# Mutating a nanobody against a bacterial translational machinery protein

The target is a bacterial translational machinery protein: MRTNVGLWIDHRKAIVVAVTEKGEEIKEIISEVEKQPRRSGDSPLKGTYESHQVPADDSLQRTFTGELNVYYDAVIAYIRDAESILIFGPGEAKEELKERLEKNNLGSRVVGIEIVDKMTNNQISAKTRQYFAKSR

The starting nanobody, numbered sequentially along its chain: QVQLQESGGGLVQPGGSLRLSCAASGSTFSNLLWGWYRQDPGKGRELVALIDPNDKTNYAGSVKGRFTISRDNAKNTVYLEMSSLKPEDTAVYYCNAIDFGSGEPVAFFWGQGTQVTVSS

Here is the predicted structure of the unmutated complex.
Amino acid sequence: MRTNVGLWIDHRKAIVVAVTEKGEEIKEIISEVEKQPRRSGDSPLKGTYESHQVPADDSLQRTFTGELNVYYDAVIAYIRDAESILIFGPGEAKEELKERLEKNNLGSRVVGIEIVDKMTNNQISAKTRQYFAKSR
Amino acid sequence: QVQLQESGGGLVQPGGSLRLSCAASGSTFSNLLWGWYRQDPGKGRELVALIDPNDKTNYAGSVKGRFTISRDNAKNTVYLEMSSLKPEDTAVYYCNAIDFGSGEPVAFFWGQGTQVTVSS
């Protein structure tokens, strides 16, 4: 059975739509990252400072990056059998996920990467179906 | 709630071997993604190994060929067999489980960690 995946992703969550001959499944994977981001899903360091105050140490940034990598590993494990992967999202998470897919020798499975804003689950599902319907 | 407890860490010389165990309690465990992560002080957690419900595995490049992840569903336990240990393998090792089948959002579970020190 061939599975095509479209996913919307930011630093807080991934909405994964898996499409097969028999239908679609939707899964939400939530990042464990500290919850204080700006609306765009930018780096939390940008979202937490009012006056360029420097954090007490760099361990917060390294902890944030490590927690993101755990989250990306979970997303990759969920989608690793997909034949084609479309990634979309508003910020840097889509590129970071693509880089980690490449480290897992799955980069050739990525068929597109697109900048989009917030989307509902229905919009994410529709985008995924439309994308893979025309590529058949 | 799933609860995870690591064991098997310790001090070992370069070239040595250890077996880490992670025992799970509290729920059904056959449908989990299991993982081992490691962390040095002041650094983020780094992937070591993953095993999925179909026994497909993934390893960090730095440990491939030296470490083996496995699981025993009858014992609700995941293992990390570590061989040819190097000083750079020194870290706190964390067991992780992810339940893709519990509904949404996906649930993440962590153990408390076990120290591995590779030193002459």

Nothing here is measured: the structures and outcomes are all computer predictions.

Round 1. Q: The binder's K56 (CDR2) forms a salt bridge with target D81, its N58 hydrogen-bonds to target N104, and its P105 (CDR3) rests on target I30. Do K to D at position 56, N to L at 58 and P to Y at 105 strengthen its hold? A: No, predicted binding gets weaker. Y105 still covers I30, but both polar links vanish, as does binder V106's backbone pairing with target E28. Any of these losses could matter.

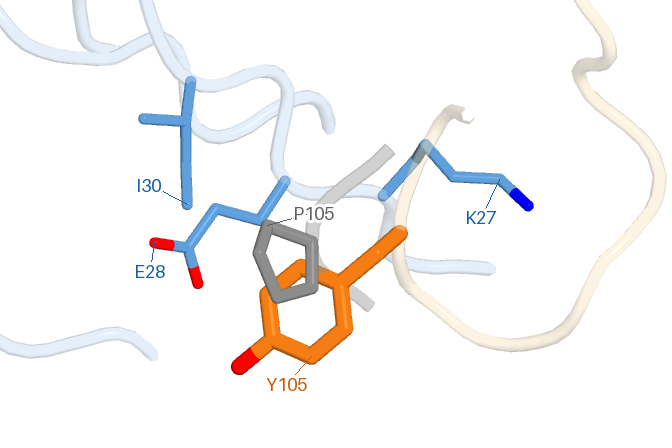
P to Y at 105 beside target K27, E28 and I30, with the old side chain gray, the new one orange and target residues blue. The close-ups each come from a single predicted structure, whose polar contacts are dashed; the text goes by what most predictions agree on, which may be fewer bonds.

Round 2. Q: In CDR2, D52 has no steady partner and K56 pairs with target D81. Does a variant with D to Y at position 52 and K to S at 56 enhance binding? A: Yes, it enhances predicted binding and becomes the best design so far. Y52 lies against target A77 and R80, and S56 hydrogen-bonds to R80. The ring's added coverage of this helix may outweigh the lost salt bridge.

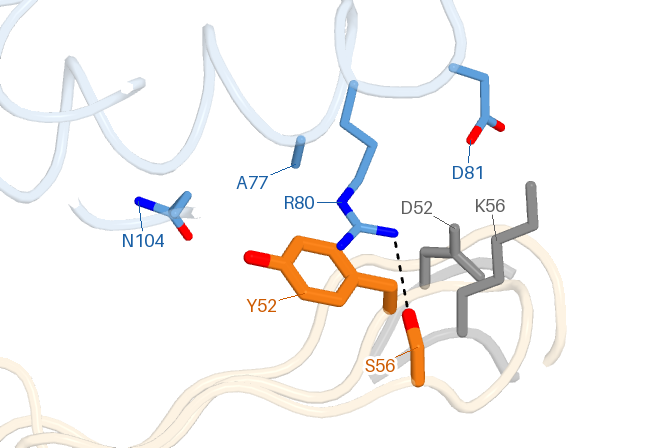
D to Y at 52 and K to S at 56, near target A77, R80 and D81.

Round 3. Q: The binder's N58 bonds to target N104, E104 sits near the like-charged target E28, and V106 touches target K27 and I29 while pairing with E28's backbone. Is binding preserved, improved or reduced following N to Y at position 58, E to P at 104 and V to A at 106? A: Reduced, the prediction says. Binder P104 and A106 both pair with E28's backbone, but A106 gives up side-chain packing and Y58 only leans on N104, which may cancel the gain.

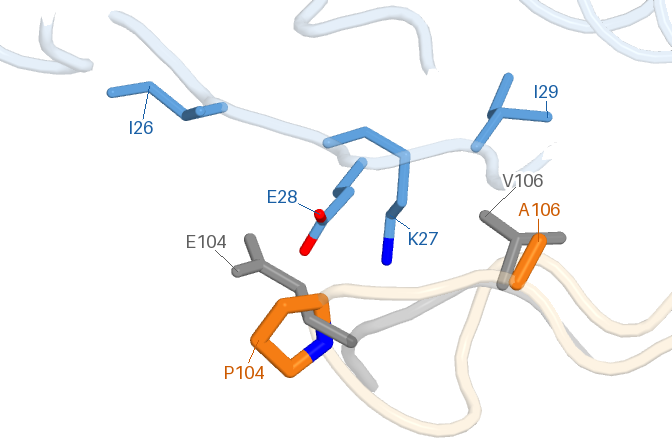
E to P at 104 and V to A at 106, along target I26 to I29.

Round 4. Q: In CDR3, E104 is near target E28, P105 touches target I30, and F108 covers target I29, E32, V70 and A74. Do E to P at position 104, P to V at 105 and F to M at 108 bring a gain in affinity? A: Yes, predicted affinity improves, and all three are carried forward. Binder P104 and G103 make backbone hydrogen bonds with target E28 and K27, and V105 touches E28 and I30. M108 keeps only V70, so the likelier gain is closer strand pairing without the charge repulsion.

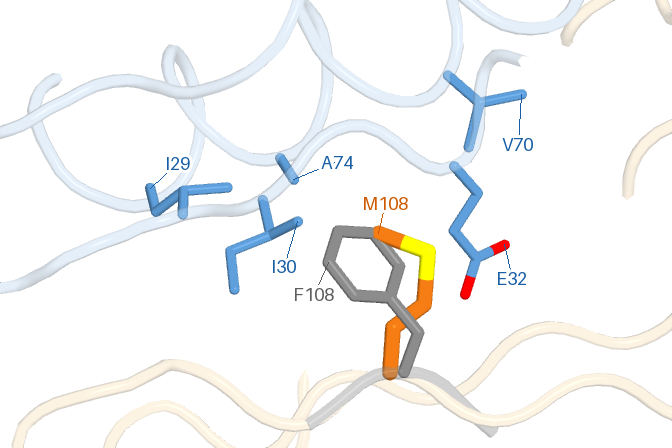
F to M at 108, among target I29, E32, V70 and A74.

Round 5. Q: The binder's N31 (CDR1) has no steady contact, N58 bonds to target N104, and G101 grazes target K27. Do N to S at position 31, N to Y at 58 and G to S at 101 tighten its grip? A: No, modelled binding weakens. The serines add nothing and Y58 hardly reaches N104. Binder L33, Y37 and M108 also lose helix contacts, suggesting a wider shift.

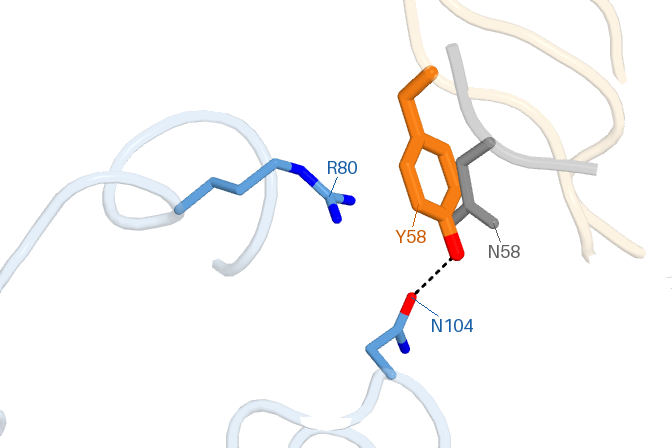
N to Y at 58, near target R80 and N104.

Round 6. Q: The binder's S56 bonds to target R80, and V105 touches target E28 and I30. Does the variant with S to Y at position 56 and V to E at 105 bind better? A: No, expected binding falls. Y56 rests on R80, but E105 leaves I30, and binder V106 loses its backbone bond to E28. An acid probably suits this spot poorly, given E28's negative charge.

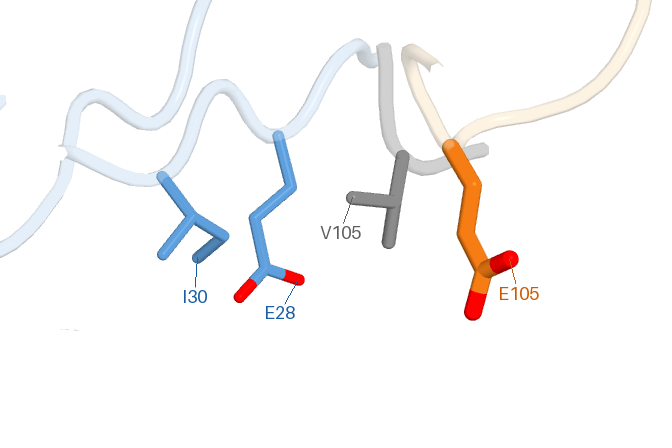
V to E at 105, beside target E28 and I30.

Round 7. Q: The binder's N31 has no steady partner, N58 bonds to target N104, and V106 lies along target K27 to I29. Is binding preserved, improved or reduced after N to S at position 31, N to Y at 58 and V to A at 106? A: Reduced, as modelled. Y58 does hydrogen-bond to N104 this time, and A106 keeps its backbone bond. Elsewhere, binder R45 gains a salt bridge to target E67 while binder Y37 loses target D73, leaving no clear explanation.

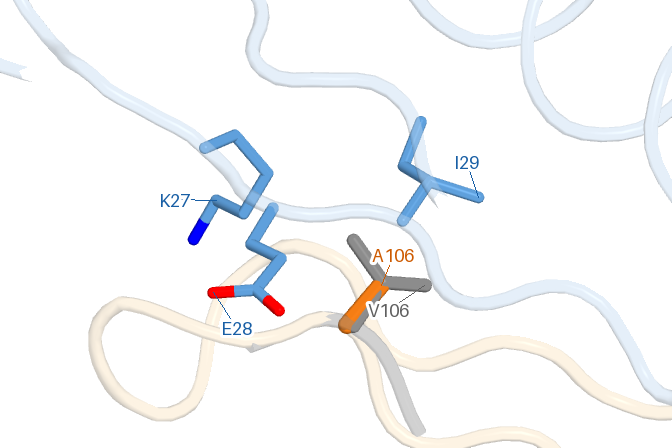
V to A at 106, beside target K27, E28 and I29.

Round 8. Q: The binder's L33 (CDR1) touches target A77, N58 bonds to target N104, and M108 touches target V70. Do L to V at position 33, N to E at 58 and M to F at 108 raise affinity? A: No, they lower predicted affinity. V33 retreats from A77, E58 swaps N104 for a salt bridge with target R80, and F108 moves to target I29 and A74. The new contacts apparently fail to repay the old ones.

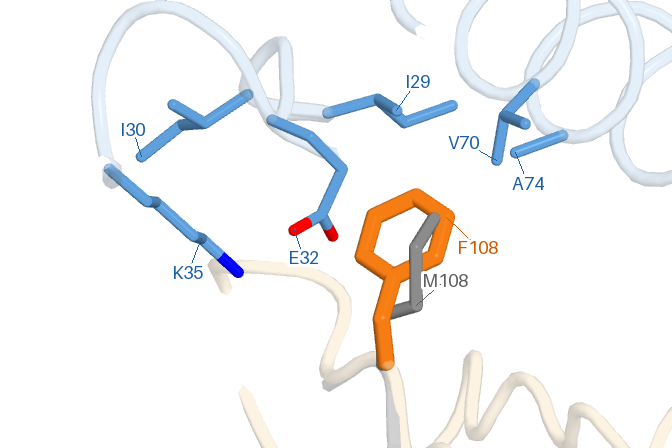
M to F at 108, among target I29, V70 and A74.

Round 9. Q: The binder's Y52 covers target A77 and R80, and P104 pairs with target E28's backbone. Do Y to L at position 52 and P to A at 104 strengthen the hold? A: No, computed binding gets much weaker. A104 keeps the backbone bond, but both L52 and binder F100 lose A77. Uncovering that small hydrophobic residue may be costly, as may loosening the loop.

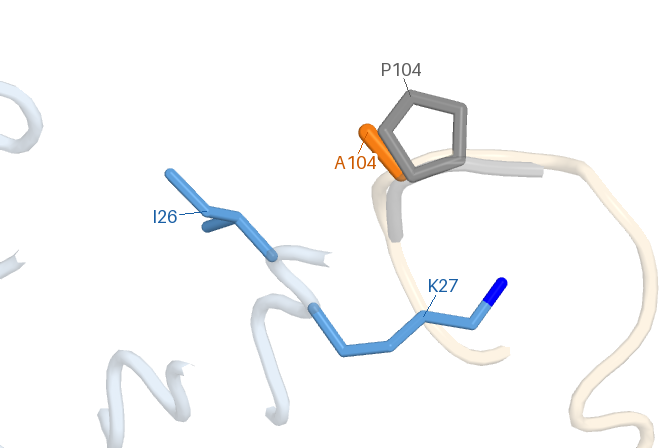
P to A at 104, near target I26 and K27.

Round 10. Q: The binder's N58 bonds to target N104, V106 lies along target K27 to I29, and M108 touches target V70. Does combining N to Y at position 58, V to A at 106 and M to F at 108 enhance binding? A: No, it reduces predicted binding. F108 reaches target I29, E32 and A74 but leaves V70, Y58 loses the hydrogen bond, and A106 keeps only backbone pairing. Broader contact at 108 seems insufficient to compensate.

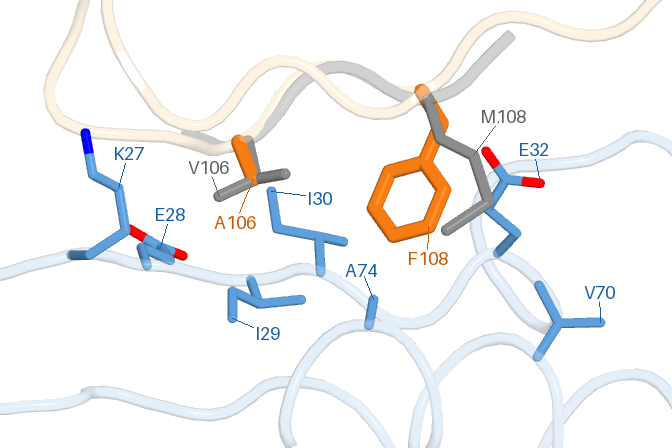
M to F at 108 and V to A at 106, near target I29, E32 and V70.

Round 11. Q: In CDR3, P104 pairs with target E28, V105 touches E28 and target I30, and M108 touches target V70. Is binding preserved, improved or reduced following P to I at position 104, V to R at 105 and M to L at 108? A: The prediction is reduced binding. I104 adds packing along target I26 to E28, R105 forms a salt bridge with E28, and L108 meets target E32. Giving up hydrophobic I30 and V70 may cost more.

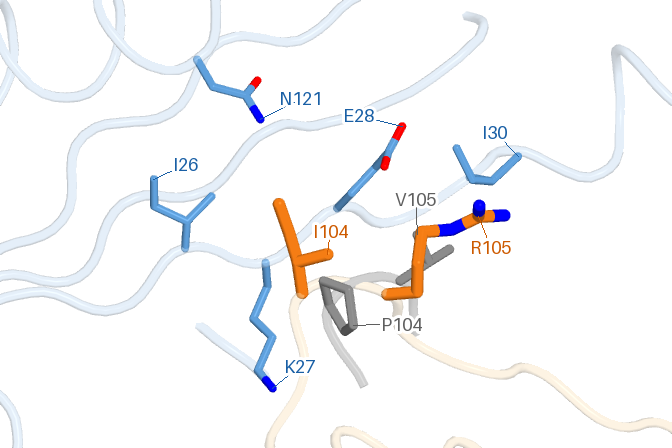
P to I at 104 and V to R at 105, near target I26, E28 and I30.

Round 12. Q: The binder's G103 and P104 make backbone bonds to target K27 and E28. Are G to F at position 103 and P to G at 104 a gain-of-affinity pair? A: No, modelled affinity drops. G104 keeps its bond, F103 only brushes K27, and binder W110 loses its hydrogen bond to target E32. A more flexible loop could be responsible.

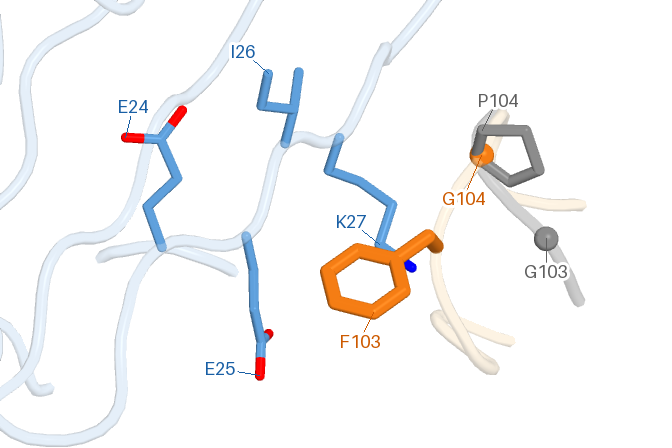
G to F at 103 and P to G at 104, near target I26 and K27.

Round 13. Q: The binder's L33 touches target A77, F100 covers A77 and target Y78, and both F100 and G103 bond to target K27 through the backbone. Do L to R at position 33, F to Y at 100 and G to P at 103 strengthen binding? A: No, predicted binding stays roughly where it was, and they are not kept. R33 still touches A77. Y100 retains the ring's contacts and adds a bond to target A74's backbone, perhaps offsetting the bond P103 loses.

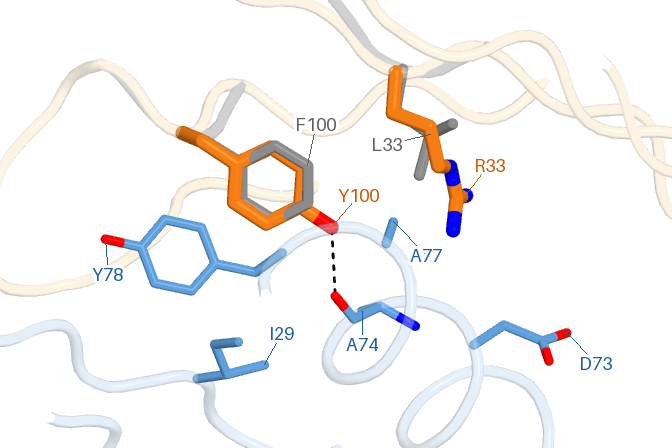
F to Y at 100 and L to R at 33, near target A74, A77 and Y78.

Round 14. Q: The binder's N54 and G101 skim target R80 and K27 respectively, while F100 covers target A77 and Y78. Does a variant with N to S at position 54, F to N at 100 and G to D at 101 enhance binding? A: No, predicted binding falls sharply. N100 keeps Y78 and its backbone bond to K27 but loses A77, D101 adds nothing, and binder S54 and S56 both leave R80. A small polar side chain probably cannot replace the ring at 100.

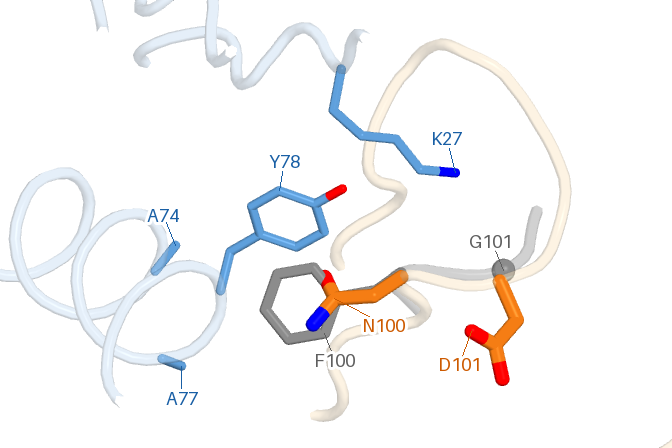
F to N at 100 and G to D at 101, near target K27, A77 and Y78.

Round 15. Q: The binder's L33, Y52 and S56 together hold target A77 and R80. Is binding preserved, improved or reduced after L to K at position 33, Y to E at 52 and S to R at 56? A: Greatly reduced, by prediction. K33 keeps A77, and E52 and R56 form salt bridges with target R80 and D81 respectively. But each of those two also sits near a like charge, and the ring on A77 is gone, which plausibly outweighs the bridges.

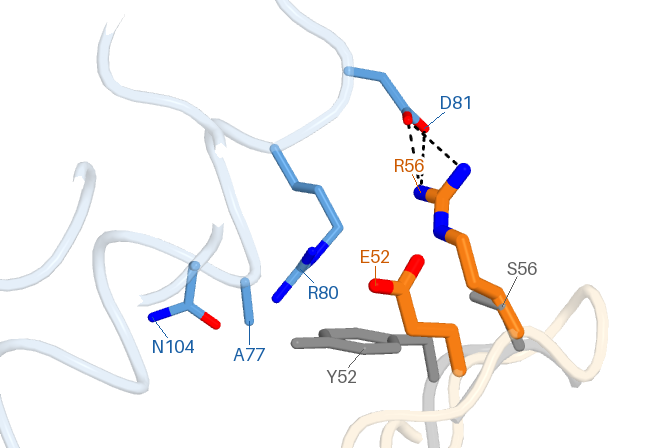
Y to E at 52 and S to R at 56, near target A77, R80 and D81.

Round 16. Q: The binder's L33 touches target A77, N54 skims target R80, and V106 lies along target K27 to I29. Do L to T at position 33, N to D at 54 and V to A at 106 increase affinity? A: Yes, predicted affinity improves, making this the best design so far. T33 hardly meets A77, but D54 forms a salt bridge with R80 despite nearby target D81. A106 keeps its backbone bond and may make room for binder F100, which now reaches I29. Earlier variants with A106 all carried Y58, which may have held them back.

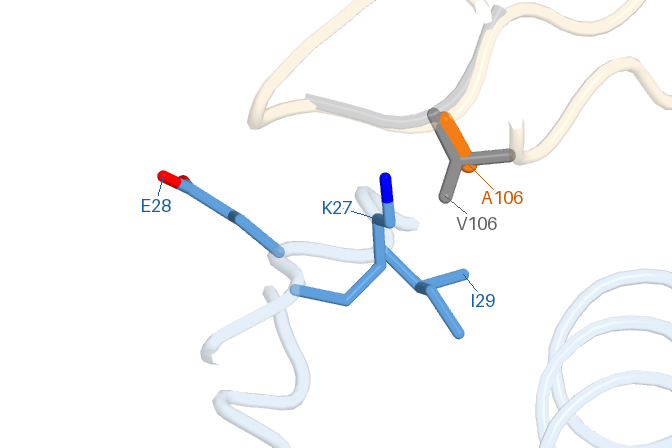
V to A at 106, next to target K27, E28 and I29.

Round 17. Q: The binder's F100 covers target I29, A77 and Y78, P104 pairs with target E28, and V105 touches E28 and target I30. Do F to W at position 100, P to Y at 104 and V to R at 105 strengthen the hold? A: No, computed binding is about level, so they are dropped. W100 keeps the same partners, Y104 adds target I26 and N121, and R105 forms a salt bridge with E28 while retaining I30. The contacts don't explain why nothing is gained.

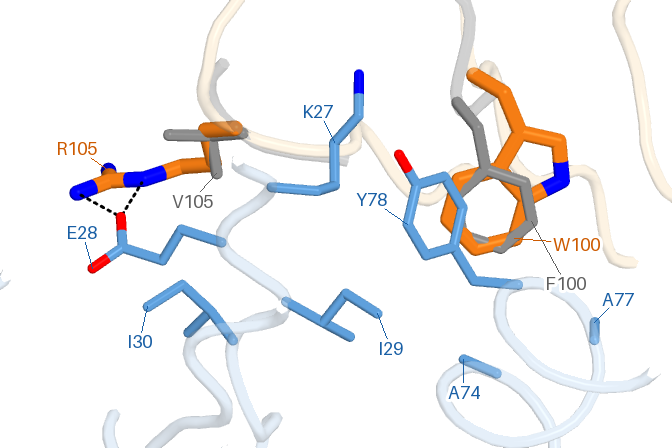
F to W at 100 and V to R at 105, near target E28, I29, I30 and Y78.

Round 18. Q: The binder's G103 makes a backbone bond to target K27, and A107 has no steady contact. Does the variant with G to P at position 103 and A to K at 107 enhance binding? A: No, predicted binding is essentially unaltered, and it is not kept. K107 finds no partner and P103 loses the bond, suggesting that this bond is dispensable.

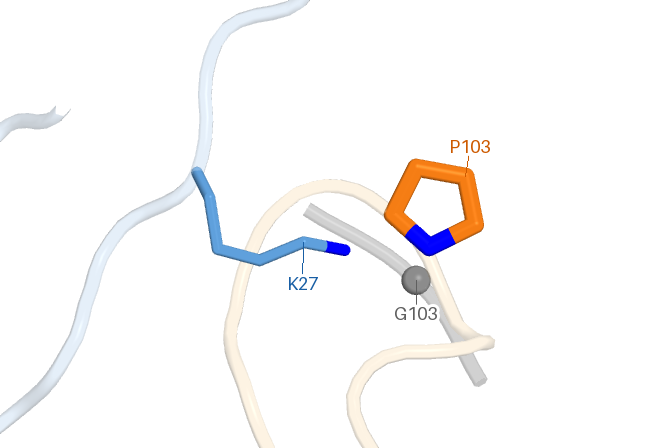
G to P at 103, beside target K27.

The best design overall comes from round 16 and carries the mutations of rounds 2, 4 and 16. It is predicted to bind far better than the start, with a confidently modelled interface.

Its sequence: QVQLQESGGGLVQPGGSLRLSCAASGSTFSNLTWGWYRQDPGKGRELVALIYPDDSTNYAGSVKGRFTISRDNAKNTVYLEMSSLKPEDTAVYYCNAIDFGSGPVAAMFWGQGTQVTVSS

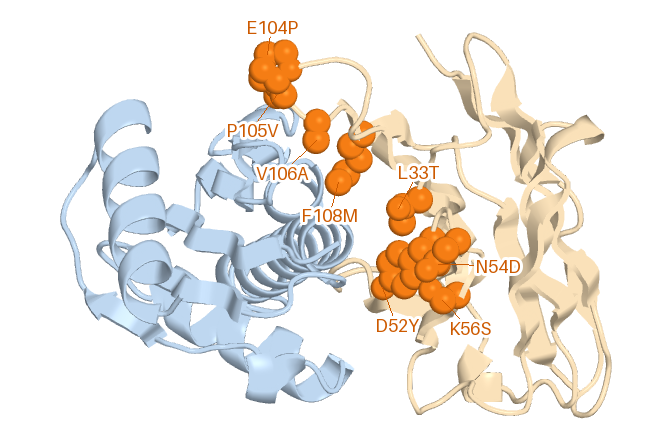
The final complex, with the target pale blue, the binder pale orange and side chains that differ from the start as orange spheres.

So what does this target want? Mutations always came in groups, so lessons about single positions are inferences. The predictions favor a binder that holds both the target's K27 to I30 strand and the helix running from V70 to R80.

On the strand, they favor backbone pairing with target E28 from binder positions 104 and 106, with proline at 104, a small alanine at 106 and a side chain at 105 that covers target I30. Position 100 prefers an aromatic ring against target A77 and Y78, and F, Y and W all appear tolerated.

On the helix, they favor tyrosine at binder position 52 over target A77 and R80, with D54 and S56 as polar partners for R80. Binder Y37, M108 and W110 cover target V70, binder I98 covers target A74, and binder N58 bonds to target N104.

The predictions argue against removing the rings at binder positions 52 and 100, placing acids beside target E28, replacing binder N58, or trading hydrophobic contact for salt bridges.